# Tuning a minibinder against ATP synthase subunit delta

Target, ATP synthase subunit delta from the Terrabacteria group (possibly a single domain): MASAAKRYAQAVVELATERGTLDDWQRDLNVLAEFMARQDMAPLFQSPNVPEAQKEQMLDTALADAQPEARNLAKMLIARERLAIVPRLVTEFTKARMAVQGIVVADVTTAEPLSARGEIEMRARLQEMFGKQVELHMHTDPDIIGGLIVRVGDQLIDGSVVNQLRVLRNRLATGAITP

Starting minibinder, 68 residues: QESYKDELMRGIILGMLKEKGVIVDSFTYNSKTGEFRYSIKGKEYEAYSNNVNEIVEQVEKIFEAALN

Folding the sequences together gives this model.
Amino acid sequence: MASAAKRYAQAVVELATERGTLDDWQRDLNVLAEFMARQDMAPLFQSPNVPEAQKEQMLDTALADAQPEARNLAKMLIARERLAIVPRLVTEFTKARMAVQGIVVADVTTAEPLSARGEIEMRARLQEMFGKQVELHMHTDPDIIGGLIVRVGDQLIDGSVVNQLRVLRNRLATGAITP
Amino acid sequence: QESYKDELMRGIILGMLKEKGVIVDSFTYNSKTGEFRYSIKGKEYEAYSNNVNEIVEQVEKIFEAALN
């Protein structure tokens, strides 16, 4: 199931890259996953008692504005009883699309929400550091005492105030005033 | 040996043909070459394209011609 989701995602990325429709596919796959995850919809898609044609009708409505390719991918997954892979398929597609477009995701945690200007500056700093376009995912955690924590792949940058306080204490403990 | 891309393309194309009421006896696609083969009323056809919409349009035209 996870292996099939990744392989379908790679195939969709190849198809979308060849036609320049990566953003269109991302939009359509997001709509599909969101529709299937709705509390009133999820039991219907999971039920073996719901006819295949009924599942297709629900998708025709939800994906009415989507590319025909995306709608018929969803119908193919219904026919093969693989609709359960859609959440993972979308995750894998997003990852592969960003790799193709040279975009890295940065998860940034701050003690307080950044202003819009602060986010622009943060993005620019991270883009300079990594040499790539950056998509910010901002998180707020009051338990970090100021500063920020950045995760990009396996890299972690800890700029929390705790580390800054240790540096200041070391300076005060060793920095005698000389005349 | 059908790759996931071949399976994906075949599934998408067959679904789009079904939506248009186009009936084919068989359909195969090779993603490495762009070759597609199909049969309508026992007559076989072969062409090349990597574009789903172009493929669907060709098959639809042939099907409509076969109705006459």
């Amino acid at each position: 199931m996870a292996s099939a989701a990744k392989r379908y995602a790679q195939a969709v990325v190849e198809l979308a890259t060849e036609r320049g429709t990566l953003d269109d596919w991302q939009r359509d796959l997001n709509v599909l996953a969101e529709f299937m995850a709705r509390q009133d919809m999820a039991p219907l898609f999971q039920s073996p008692n719901v006819p295949e044609a009924q599942k297709e009708q629900m998708l025709d409505t939800a994906l009415a504005d989507a590319q025909p390719e995306a709608r018929n991918l969803a119908k193919m997954l219904i026919a093969r009883e693989r609709l359960a892979i859609v959440p993972r398929l979308v995750t894998e597609f997003t990852k592969a699309r960003m790799a193709v477009q040279g975009i890295v995701v940065a998860d940034v945690t701050t003690a307080e929400p950044l202003s819009a200007r602060g986010e622009i500056e943060m993005r620019a700093r991270l883009q300079e550091m990594f040499g790539k376009q950056v998509e910010l995912h901002m998180h707020t955690d009051p338990d970090i005492i100021g500063g920020l924590i950045v995760r990009v792949g396996d890299q972690l940058i800890d700029g929390s105030v705790v580390n800054q306080l240790r540096v200041l204490r070391n300076r005060l403990a060793t920095g005698a005033i000389t005349p | 040996q059908e790759s996931y891309k071949d399976e994906l393309m075949r599934g998408i194309i067959l679904g789009m043909l079904k939506e248009k009421g186009v009936i084919v006896d068989s359909f195969t696609y090779n993603s490495k070459t762009g070759e597609f083969r199909y049969s309508i009323k026992g007559k076989e056809y072969e062409a090349y394209s990597n574009n789903v919409n172009e493929i669907v349009e060709q098959v639809e035209k042939i099907f409509e011609a076969a109705l006459n």

The site is largely helical, with charged residues flanking a hydrophobic patch that includes target A11, V12 and L73. The binder's first helix lies across it: binder L8 rests on that patch, Y4 meets target A4, R7 and Y8, and K5 forms salt bridges with target E14 and E18.

All structures and binding outcomes here are computed, not measured. Each round mutates the incumbent, the best design so far.

## Round 1: M16F

Binder M16, in the first helix, packs against target P68. Is M16F a stronger or weaker binder than the incumbent?

Prediction: Weaker. The starting design stays.

No reliable pose emerges. A rigid ring may fit poorly where flexible methionine can adapt.

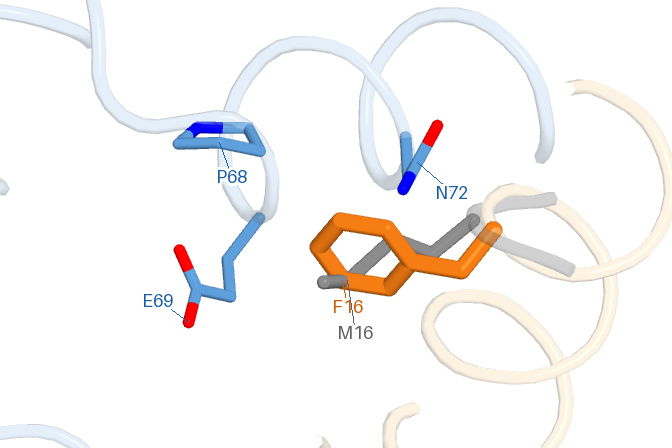
M16F near target P68, E69 and N72, with the old side chain gray, the new one orange and target residues blue. The close-ups each come from a single predicted structure, whose polar contacts are dashed; the text goes by what most predictions agree on, which may be fewer bonds.

## Round 2: I12L

Binder I12, a helical turn earlier, touches target E69 and L73. Would I12L be worth keeping?

Prediction: No, expected binding declines sharply.

The binder cannot be placed with confidence. Leucine matches isoleucine in size and hydrophobicity but branches farther out, suggesting that shape matters here.

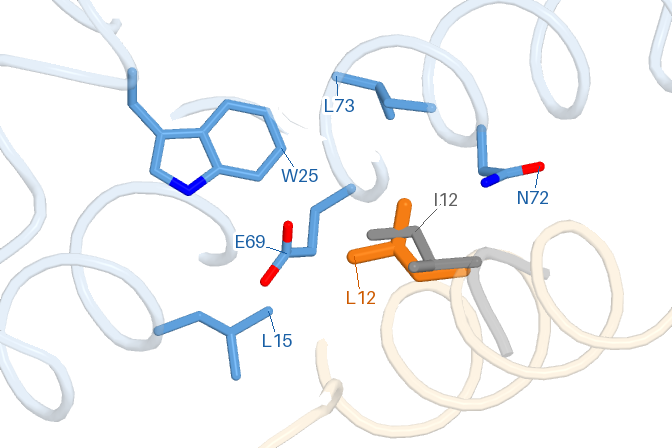
I12L beside target L15, W25, E69 and L73.

## Round 3: N53W

Binder N53, in the second helix, only grazes target E69. Would N53W tighten or loosen the grip?

Prediction: Tighten it. N53W joins the incumbent.

Tryptophan packs against target R19, P68 and E69 and hydrogen-bonds to E69. Its broad ring probably covers surface that asparagine cannot reach, outweighing binder L8's lost contacts with target A11 and V12.

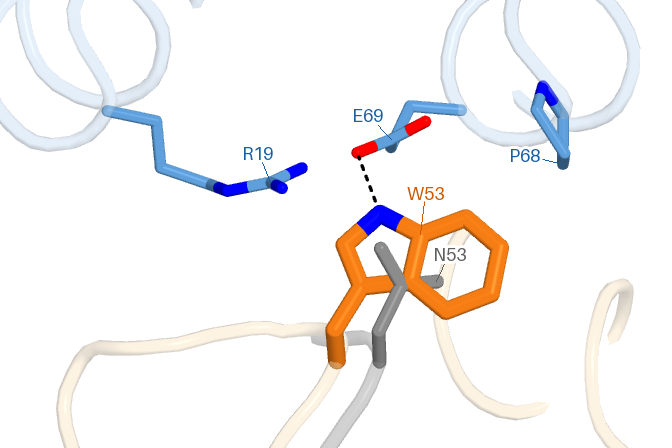
N53W with target R19, P68 and E69.

## Round 4: E7N

Binder E7, in the first helix, hydrogen-bonds to target Y8, leans on Y8 and R80, and forms salt bridges with R80 and R82. Is E7N a gain-of-binding mutation?

Prediction: No, modelled binding falls steeply, so E7 stays.

No dependable complex results. Asparagine, shorter and neutral, presumably cannot replace glutamate's pairing with the arginines.

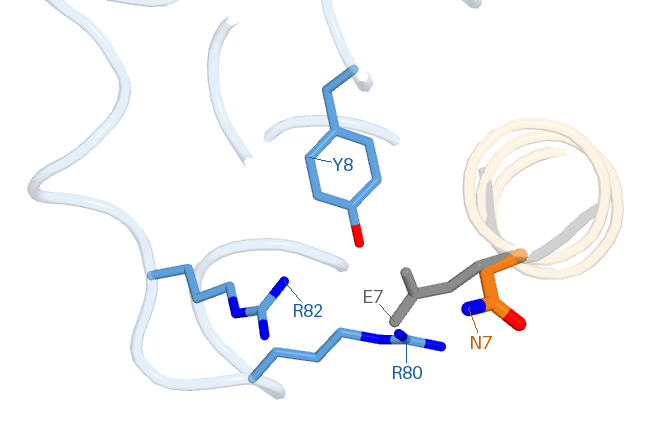
E7N with target Y8, R80 and R82.

## Round 5: V52T

Binder V52, in the second helix, brushes target L15 and E69. What happens to binding with V52T?

Prediction: It likely goes up. V52T is carried forward.

Threonine packs against target E69 and hydrogen-bonds to it, while binder N50 gains contact with target E18. The likely benefit is a hydroxyl for the carboxylate with little change in shape.

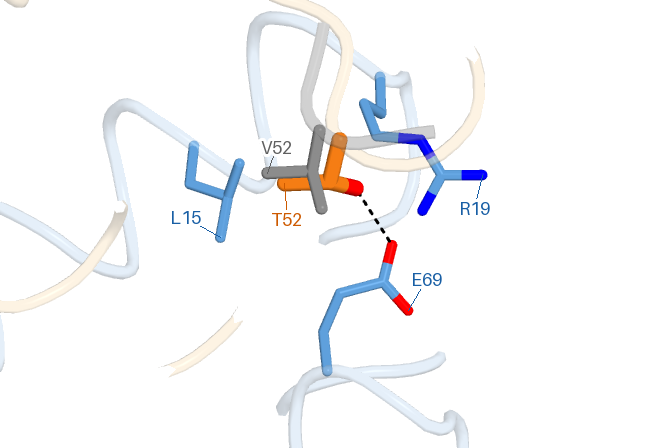
V52T near target L15, R19 and E69.

## Round 6: I12S

Binder I12 now contacts target W25 as well as E69 and L73. Does I12S gain or lose affinity?

Prediction: It loses a great deal of predicted affinity and is dropped.

The pose becomes uncertain. Small, polar serine probably leaves this mostly hydrophobic spot unfilled. Together with I12L, this points to a need for both bulk and shape.

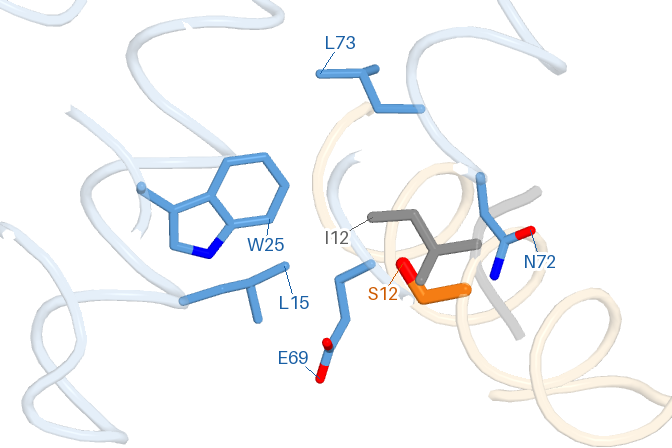
I12S beside target L15, W25, E69 and L73.

## Round 7: M16L

Binder M16 now lies against target P68 and E69. Does M16L bind more strongly or more weakly than the incumbent?

Prediction: More weakly. M16 stays.

Leucine keeps only the P68 contact. Binder T52 gains a hydrogen bond to target R19, but binder M9, N50 and T52 lose their packing against target L15, E18 and E69, respectively. Methionine's long, unbranched chain may fit better than either a branch or a ring.

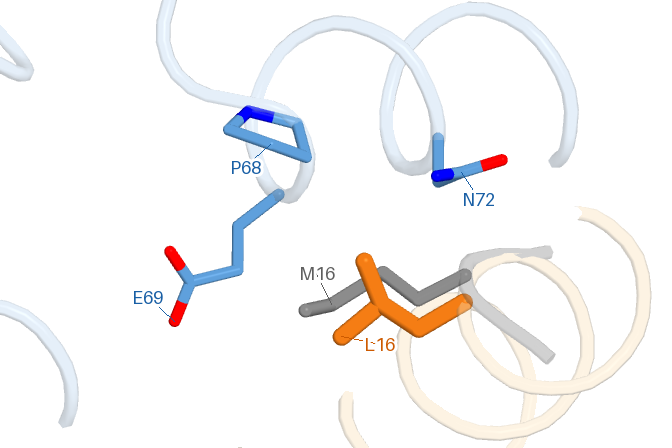
M16L near target P68, E69 and N72.

## Round 8: E19Q

Binder E19, in the first helix, forms salt bridges with target R71 and K75 and hydrogen-bonds to N72, but sits near the like-charged D60. Is E19Q worth adopting?

Prediction: No, computed binding declines greatly.

Glutamine hardly reaches R71, N72 or K75. Binder K5, I12 and M16 lose contact with target A11, L73 and E69, respectively, although binder T52 gains a hydrogen bond to target R19. The salt bridges seem to outweigh any repulsion from D60.

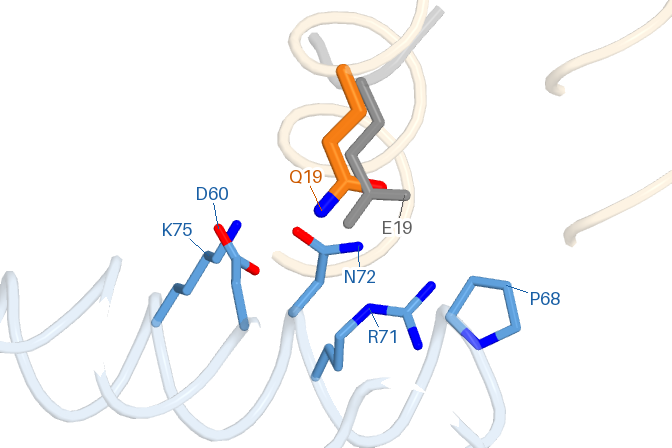
E19Q among target D60, R71, N72 and K75.

## Round 9: M16F

Phenylalanine is tried with T52 and W53 in place, replacing the binder methionine that touches target P68 and E69. Does M16F tighten or loosen the grip here?

Prediction: It loosens it greatly. The incumbent stands.

Again there is no trustworthy pose, so the second-helix mutations apparently do not help accommodate this ring.

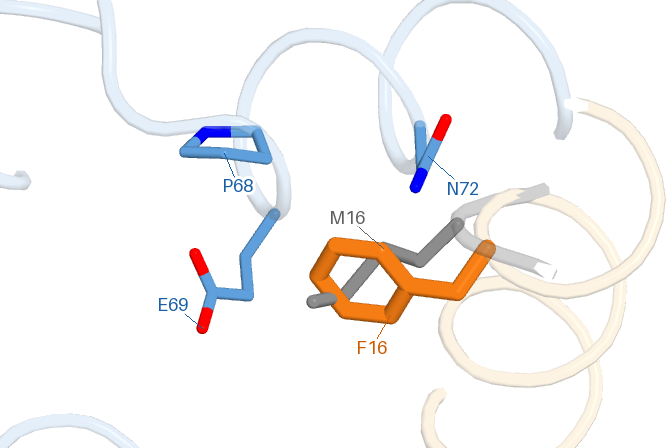
M16F beside target P68, E69 and N72.

## Round 10: Q1D/W53Y

Binder Q1, at the chain's start, has no lasting target contact. Binder W53 covers target R19, P68 and E69 and hydrogen-bonds to E69. Is Q1D/W53Y a gain-of-binding variant?

Prediction: Yes, it gains modelled binding. Both mutations enter the incumbent.

D1 makes no steady contact either. Y53 keeps tryptophan's packing partners without the hydrogen bond, while binder I12 loses target W25 and binder N50 loses target E18. These contacts do not explain the gain, and neither mutation can take sole credit.

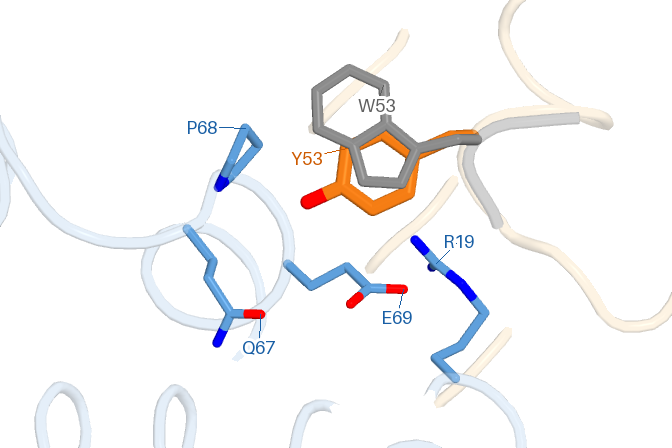
W53Y with target R19, Q67, P68 and E69.

## Round 11: N50K/Y53W

Binder N50, in a loop, skims target L15 and E18, while binder Y53 rests on target R19, P68 and E69. What happens to binding with N50K/Y53W?

Prediction: It likely goes down. Neither mutation is kept.

K50 packs against E18 and W53 restores the hydrogen bond to E69. Binder L8 loses the contacts with target A11 and V12 that it has in the incumbent. This round alone cannot separate the mutations' effects.

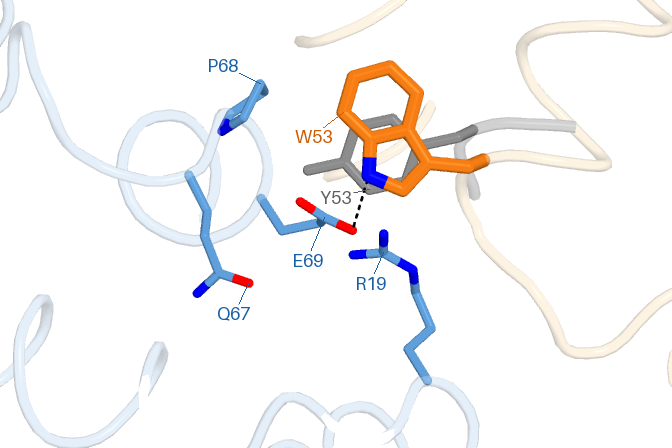
Y53W with target R19, Q67, P68 and E69.

## Round 12: A66V

Binder A66, late in the second helix, has no steady target contact. Does A66V gain or lose affinity?

Prediction: Neither; expected affinity is conserved, and A66 stays.

Valine does not engage the target either, which probably explains why its extra bulk matters little.

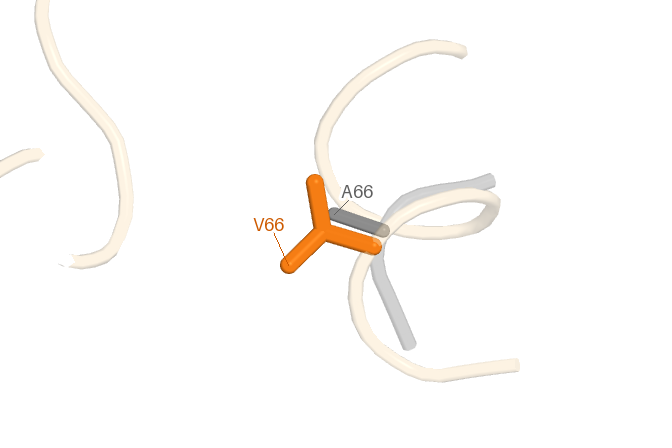
A66V, with no target residue close enough to draw.

## Round 13: N50K

Binder N50, lightly touching target L15 and E18, now changes alone. Is N50K a stronger or weaker binder?

Prediction: Neither, about on par with the incumbent, which stays.

Lysine only grazes E18, with no salt bridge. Binder L8 again loses target A11 and V12, so that loss alone seems tolerable. The comparison suggests that Y53W drives the decline in round 11.

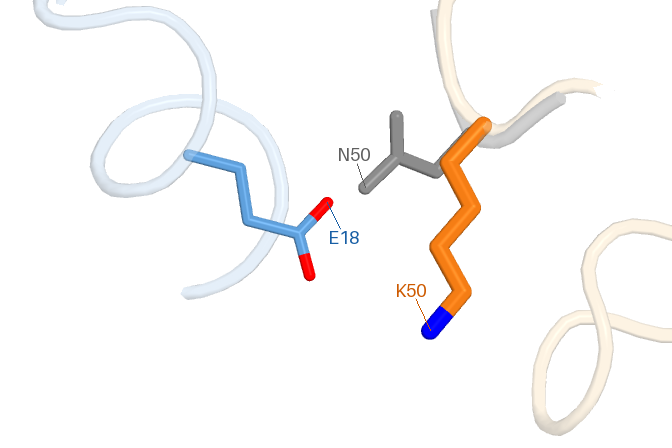
N50K near target E18.

## Round 14: L67E

Binder L67, at the end of the second helix, makes no persistent target contact. Would L67E be worth keeping?

Prediction: Not especially; computed binding barely changes, and L67 stays.

Glutamate finds no target partner, and its charge is probably too distant to matter.

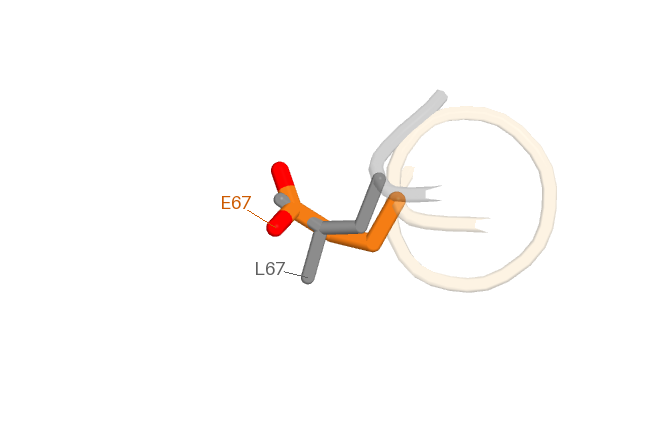
L67E, with no target residue within drawing range.

## Round 15: F36L/Y53W

Binder F36, in the second strand, has no stable target contact, while binder Y53 meets target R19, P68 and E69. Would F36L/Y53W tighten or loosen the grip?

Prediction: Loosen it. The incumbent is unchanged.

L36 stays off the interface. W53 packs against R19 and P68 but not E69, and binder L8 loses target A11 and V12. This fits a preference for tyrosine at position 53, though F36L could also disturb the binder's fold.

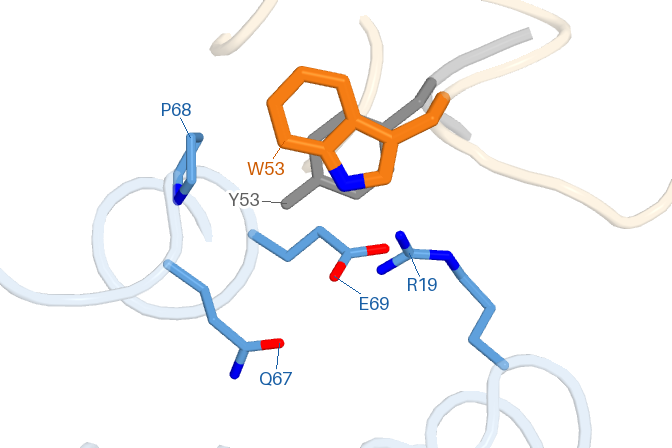
Y53W beside target R19, Q67, P68 and E69.

## The resulting design

The best design carries Q1D/V52T/N53Y. It is predicted to bind far better than the start, with a confidently modelled interface.

Final sequence: DESYKDELMRGIILGMLKEKGVIVDSFTYNSKTGEFRYSIKGKEYEAYSNNTYEIVEQVEKIFEAALN

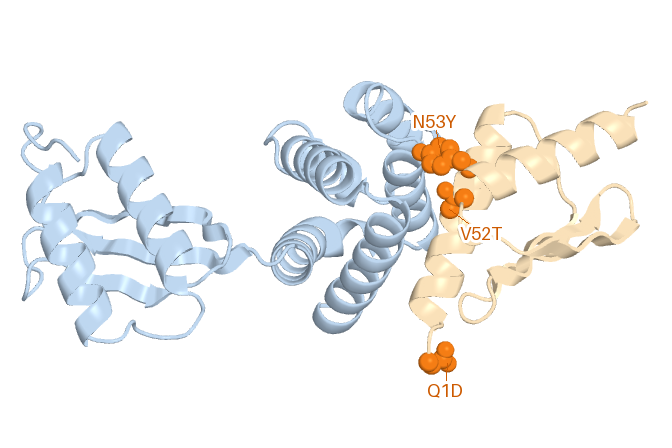
The final complex, with the target pale blue, the binder pale orange and side chains that differ from the start as orange spheres.

## What this target wants

On the binder's first helix, the predictions favor glutamates at both ends of the contact surface: E7 facing target R80 and R82, and E19 facing target R71 and K75. Between them they favor isoleucine at 12, against target L73, and flexible methionine at 16, against target P68. Binder Y4, K5 and L8 also line the interface, but their alternatives are untested.

On the second helix, they favor a small hydrogen-bond donor at 52, threonine, for target E69. Position 53 does best with an aromatic ring over target R19, P68 and E69, probably tyrosine ahead of tryptophan.

The predictions argue against neutralizing binder E7 or E19, shrinking or reshaping I12, and putting a branch or ring at 16. The single mutations tried at binder positions 50, 66 and 67 offer no expected gain.